The surface this binder covers lies on a large polyvalent protein associated domain-containing protein from Acetobacteraceae. It combines a helical stretch bearing the target's T52, L53, S56 and I57, a loop containing F23, P24 and R25, and a segment near the end of the chain that runs from R187 through F188, M189 and V190. The target's R140 and K144 add positive charge to one side.

Target sequence: MKTHYLSPAETAKLIRARLKKAFPRTKFSVRSDSYSGGGSVRIKWTDGPAETLVESIVESYAGGRFDGSIDMKISVRHWLLPDGTVRIASNPGTQGSMGYIPAEREWMPDPDCKLVSFGADFIFTNRIISPAFAEKLIARLSRKGLPADTLQIHDYGDNTASIVARQGVNFDDARYWERQANVECGRFMVAGA

Starting binder sequence: NLEDLEDRLVKALAKMLAKGVPVTSKSVRKEIREIARELGFSEEEIKEILEEAKDNIKQFDSD

The predicted pose of the binder on its target:
Amino acid sequence: MKTHYLSPAETAKLIRARLKKAFPRTKFSVRSDSYSGGGSVRIKWTDGPAETLVESIVESYAGGRFDGSIDMKISVRHWLLPDGTVRIASNPGTQGSMGYIPAEREWMPDPDCKLVSFGADFIFTNRIISPAFAEKLIARLSRKGLPADTLQIHDYGDNTASIVARQGVNFDDARYWERQANVECGRFMVAGA
Amino acid sequence: NLEDLEDRLVKALAKMLAKGVPVTSKSVRKEIREIARELGFSEEEIKEILEEAKDNIKQFDSD
């Protein structure tokens, strides 16, 4: 069976289609980058679904895997199903290493699937928060005991904000509450509509 | 507690999304109810949880 190569741009098209189906109300920027020896896809959105949910879809389209036993990146192949979902087909790393799968499995998951090689080695996600979303995060942290004078919203413009320690907050308090804000970003109840 | 519910919910939804199983507002509400009942939330508490989550649930609605 011949392996069909998909460029980073072609990989990005598949990802874009999957994300549009899964999160129809969220606008995603899905950009590919091709360079000597590889490629990547970068996914960016504002508020919307938690990063974990997006990662659950897009991580499967990475054409590379790190093989810790030989400290090297290796190329992997996938079965691309008719519905656009993927299954790993082979991971030719060292036998006995984590994630090793012998060459081309004898059993295809679907008779209409294709054996593919994704040209994007890495898939990166970047969720941006808006000032309104940041307000929700602070309100939720306040219900959990955040002291009112610990954090503030820094508005960068272009509907982009971050949560930062207020001036004069001691170092340990700033680190603690900034870390809690990052944890709350991934909670379902805070995820933006 | 509510954090346990949220953790279980995100994990369940991530598994469905990875498999290409459709995730809709209806299926999200169903998952919330099932997990909350397993964790011992009252029906009144479940109603409040669904109301608080309604905006996030809408992200799975079609335009």

This 63-residue minibinder meets the target with its first helix, its third helix and the short tail that follows. All structures and binding outcomes here come from computer prediction, and none has been measured.

The first mutant combines D7Q and N56F, and the predicted effect is negative. In the first helix, the binder's D7 forms a salt bridge with target R187, whereas neutral glutamine finds no lasting partner. In the third helix, N56 hydrogen bonds to the backbone of target F188. Phenylalanine cannot do that, and lies against target L53, F188 and M189 instead. The added nonpolar contact apparently fails to make up for what the pair gives away.

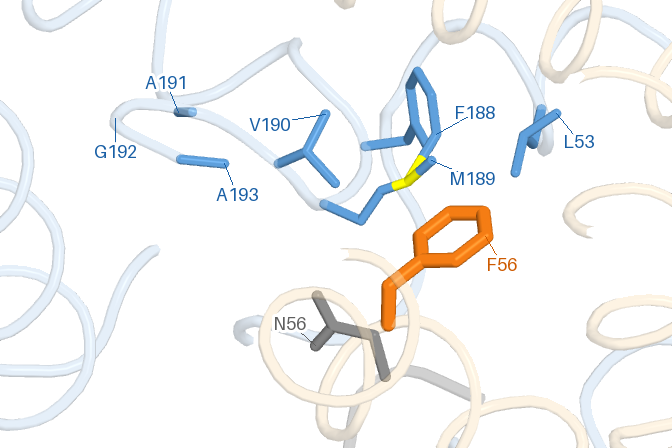
N56F beside target L53, F188 and M189, with the old side chain in gray, the new one in orange and target residues in blue. Throughout, dashed lines are the polar contacts of just the one model drawn; only those that persist from model to model count as bonds in the text.

With A18L and Q59F, the predicted effect is strongly negative. Leucine at binder position 18 touches target I57, where alanine rested on S56. Phenylalanine at 59 keeps glutamine's contact with target P49 and adds G48. Meanwhile, the binder's V10, L13 and A14 lose contacts with target T52, F188 and S56, respectively, which suggests that the extra bulk unsettles the first helix.

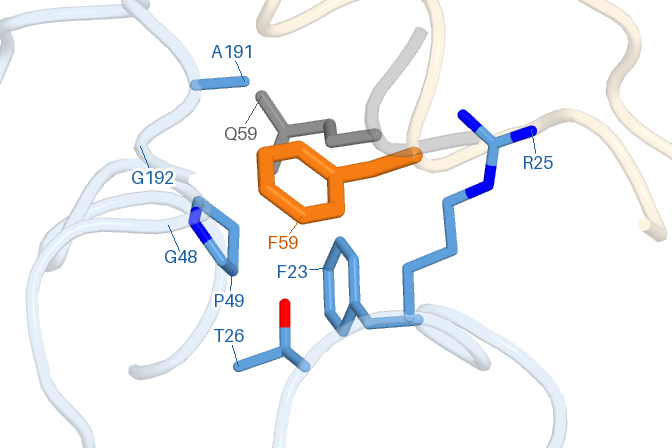
Q59F with target G48, P49 and R25.

Pairing K19R with A53Y has a negative predicted effect. The binder's K19 only grazes target T85, and the arginine replacing it hydrogen bonds to target R87 through its own backbone. In the third helix, A53 sits against target M189, but tyrosine merely brushes target R140. The binder's E6 and I49 also lose M189, so the large ring may not fit where a methyl group did.

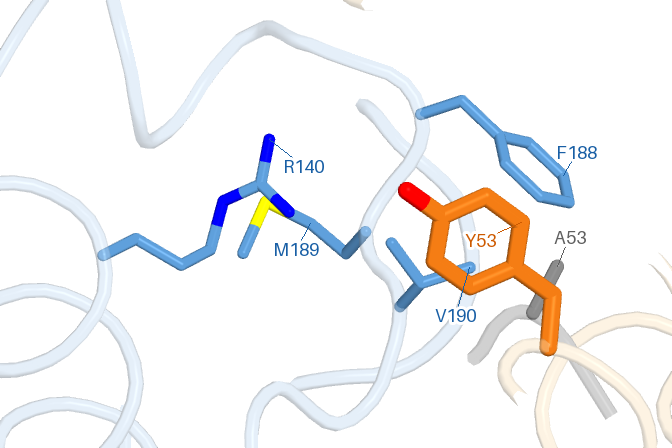
A53Y with target R140, F188, M189 and V190.

Next come L13R and E52L, whose predicted effect is severely negative. The binder's L13 normally rests on target F188, and its E52 forms salt bridges with target R140 and R143. The mutant cannot be placed on the target with confidence, so there are no new contacts to read. Putting charge in a nonpolar spot and removing an acid beside arginines are both plausible causes.

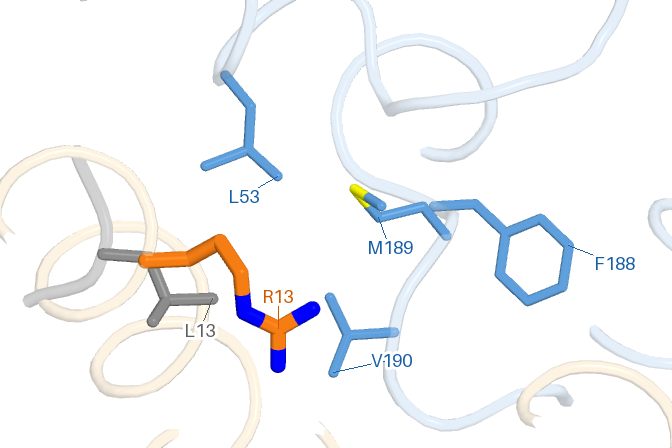
L13R with target L53, F188, M189 and V190.

For V10I together with L13I, the predicted effect is positive. In the first helix, V10 touches target T52 and F188, while L13 touches F188. Each isoleucine now reaches both L53 and F188 of the target. These branched, nonpolar side chains probably fill the space around that leucine and aromatic ring more snugly, though neither mutation can claim the gain alone. This becomes the best design so far, and both isoleucines carry forward.

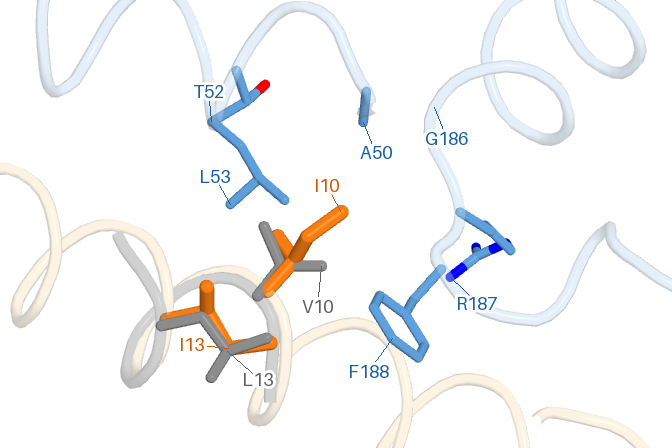
V10I and L13I with target T52, L53, R187 and F188.

Adding I13F and S62Y to that design gives a strongly negative predicted effect. Phenylalanine at binder position 13 keeps target F188 but loses L53, and the binder's I57 also comes away from F188. In the tail, tyrosine retains serine's contact with target P24 and adds contact with K21, including a hydrogen bond to its backbone. One reading is that a rigid ring at 13 disrupts the central fit more than the tail can repay.

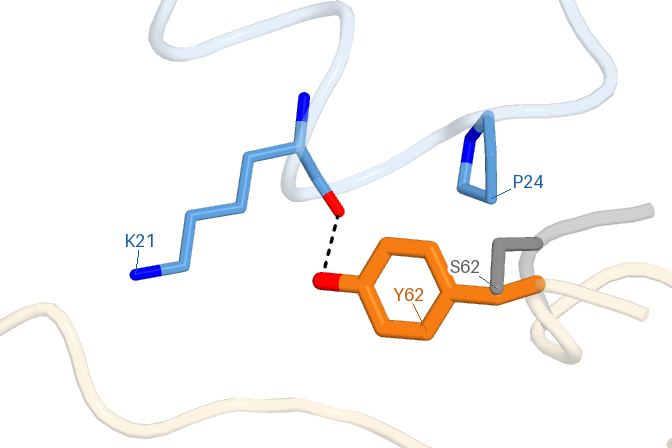
S62Y with target K21 and P24.

The combination of K19H and D61P has a positive predicted effect. The binder's K19, which in the best design so far hydrogen bonds through its backbone to target R87, becomes a histidine that only skims that residue. In the tail, D61 gives up a backbone hydrogen bond to target R25, and proline settles against target P24. Proline may steady the tail, and histidine reduces positive charge near an arginine. The contacts alone do not explain the gain, since the binder's L17, I49 and I57 lose target F23, M189 and F188, respectively. Both mutations join the best design so far.

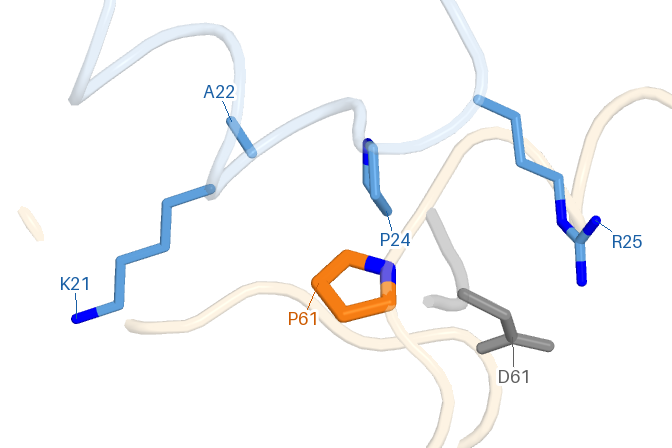
D61P with target K21, A22, P24 and R25.

When I10F accompanies N56R, the predicted effect is sharply negative. The binder's I10 spans target L53, R187 and F188, but phenylalanine touches T52 and L53, leaving the other two behind. N56 now hydrogen bonds to the backbone of target F188 and M189, and arginine shifts that bonding to R187 and F188. Losing the contact between position 10 and F188 could be costly, as could bringing positive charge toward R187.

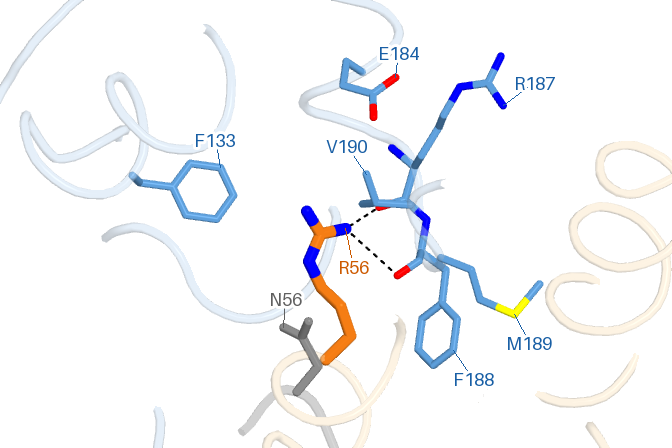
N56R with target E184, R187, F188 and M189.

I13L with N56Q is predicted to have an essentially neutral effect. Leucine at binder position 13 holds target F188 but lets go of L53. Glutamine at 56 also stays against F188, without asparagine's hydrogen bonds to the target backbone. Those particular contacts seem dispensable when the replacements are chemically similar. The best design so far keeps I13 and N56.

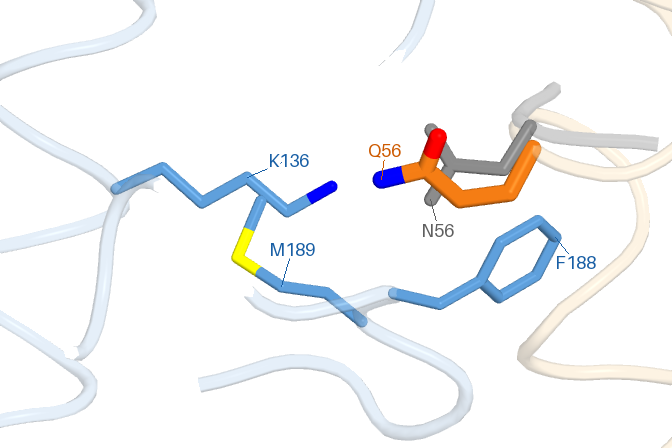
N56Q with target K136, F188 and M189.

Another mutant pairs N56Q with K58E, and the predicted effect is negligible. Glutamine again touches target F188 without the hydrogen bonds. Binder position 58 bonds to target R25 through its backbone whether it holds lysine or glutamate, which may explain why reversing the charge matters so little. The binder's E6 loses close contact with target R187 and M189 at no evident cost. Neither mutation is kept.

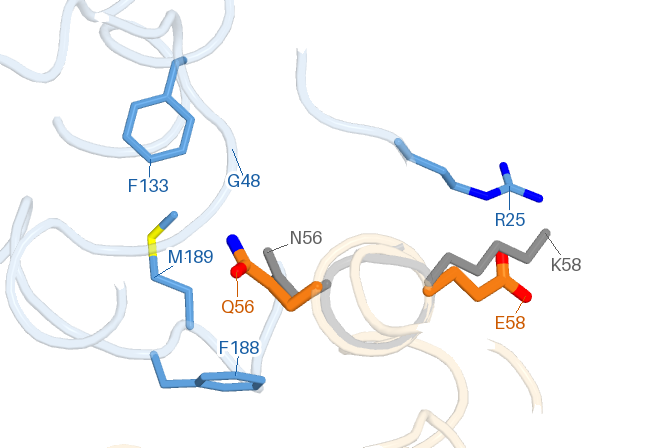
N56Q and K58E with target R25, G48, F188 and M189.

The predicted effect of L5F and N56Y is negative. In the first helix, L5 lies against target V190, whereas phenylalanine makes only glancing contact with F188 and M189. Tyrosine at 56 leans on those same target residues without hydrogen bonding to their backbone. The binder's I13 and F60 both lose F188, suggesting that the new rings displace existing partners.

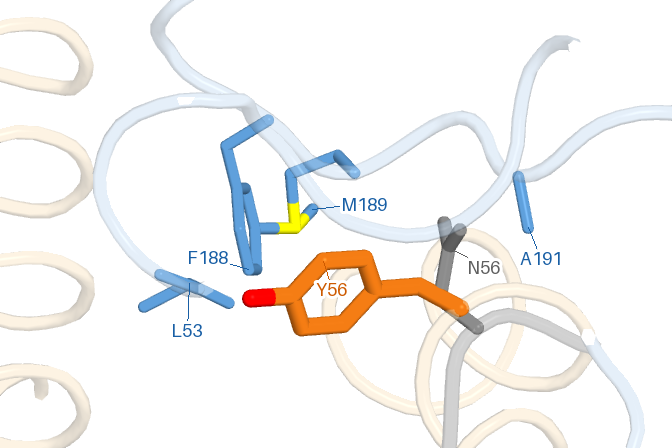
N56Y with target L53, F188, M189 and A191.

V21E plus N56Q comes out about even, with no clear predicted effect. Binder position 21 sits in a loop and has no persistent target contact as either valine or glutamate. Glutamine at 56 touches target F188 and M189, again without the hydrogen bonds. A conservative swap and a change outside the interface appear to be tolerated, and the best design so far stays as it is.

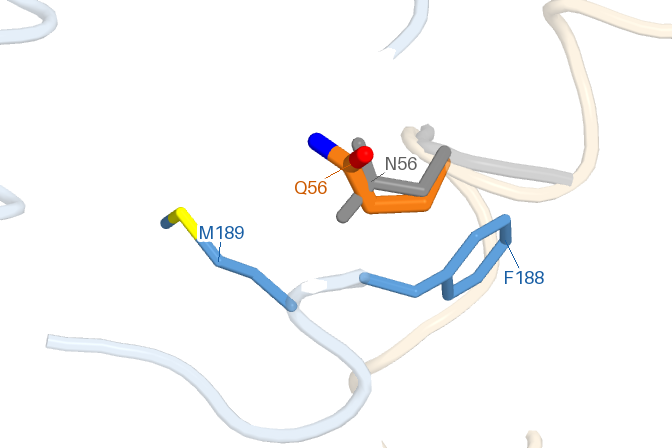
N56Q with target F188 and M189.

E6A and I49R together have a large negative predicted effect. The binder's E6 forms a salt bridge with target R140, hydrogen bonds to the backbone of V190, and lies along R187, M189 and V190. Alanine leaves only faint contact with R187 and M189. In the third helix, I49 rests on target V190, while arginine scarcely reaches M189. Both mutations loosen the hold on this segment, and both make the binder more positive near a basic patch, so either could be responsible.

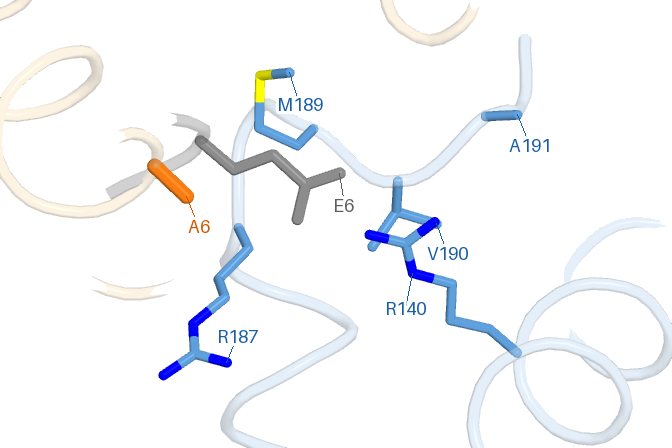
E6A with target R140, R187, M189 and V190.

Combining I13L with F60Y yields a negative predicted effect. As before, leucine at binder position 13 keeps target F188 and loses L53. In the tail, F60 bridges target F23 and F188, but tyrosine retains only F23. Because I13L was tolerated alongside N56Q, F60Y is the likelier cause, perhaps because its hydroxyl sits poorly in this nonpolar spot.

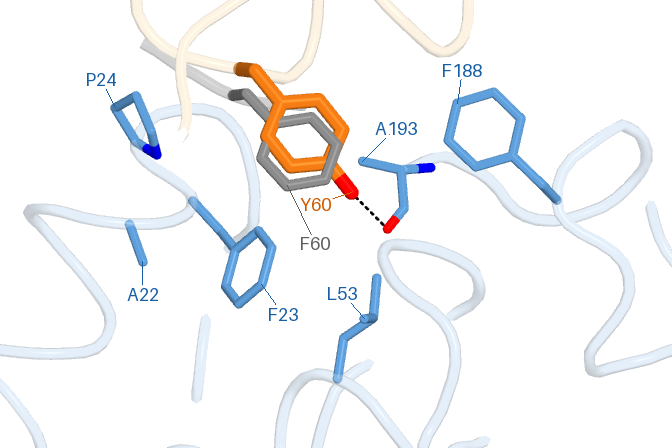
F60Y with target F23, L53 and F188.

For A14E and L17N, the predicted effect is heavily negative. The binder's A14 hydrogen bonds through its backbone to target S56, while glutamate leans on S56 and bonds to T52. L17 covers target L53 and I57, whereas asparagine keeps I57, loses L53 and bonds to S56. The binder's I13 also slips off target F188. New hydrogen bonds seem a poor exchange for nonpolar contact here, possibly because polar groups must shed water to make them.

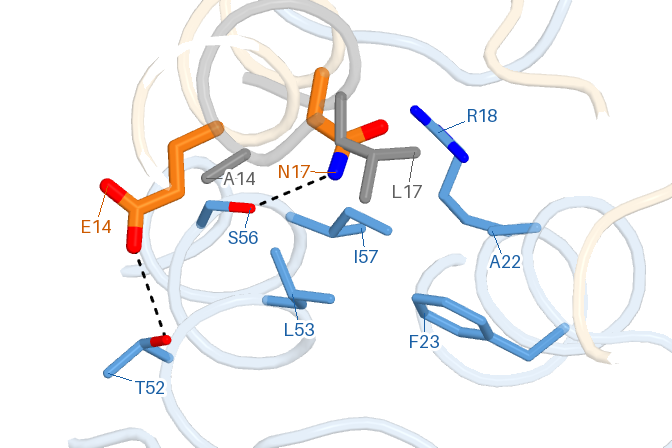
L17N and A14E with target T52, L53, S56 and I57.

The best design overall carries V10I, L13I, K19H and D61P. It is predicted to bind better than the starting design, and its interface is modelled with confidence.

Final binder sequence: NLEDLEDRLIKAIAKMLAHGVPVTSKSVRKEIREIARELGFSEEEIKEILEEAKDNIKQFPSD

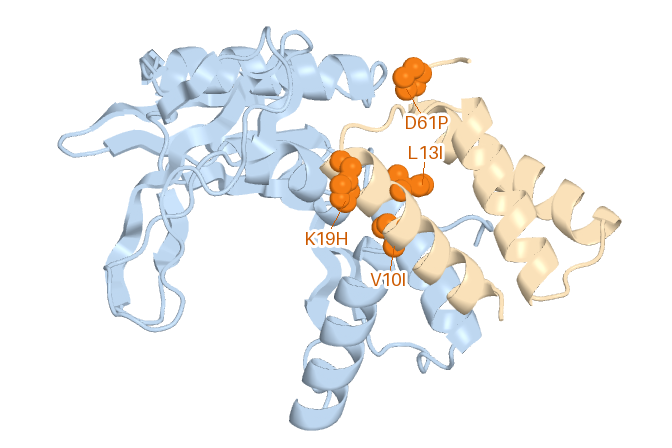
The whole final complex, with the target in pale blue, the binder in pale orange and the side chains that differ from the start as orange spheres.

The predictions favor a binder that surrounds the target's F188 and L53 with closely fitting nonpolar side chains. That means isoleucine at binder position 10, isoleucine or leucine at 13, leucine at 9 and 17, and phenylalanine at 60 to link target F188 with F23. Binder L5, I49 and a small A53 cover target V190, while alanines at 14 and 18 sit close to target S56.

At the edges, the predictions favor keeping the binder's acidic E3, E6 and D7 opposite target K144, R140 and R187, and an amide, asparagine or glutamine, at 56. Proline at 61 and histidine at 19 are favored as a pair, while positions 21 and 58 appear tolerant of glutamate. Although the mutations all came in pairs, the pattern argues against aromatic rings at binder positions 5, 10, 13, 53 and 56, polar or charged groups in place of the nonpolar contacts, and removing the acids that face the target's basic patch.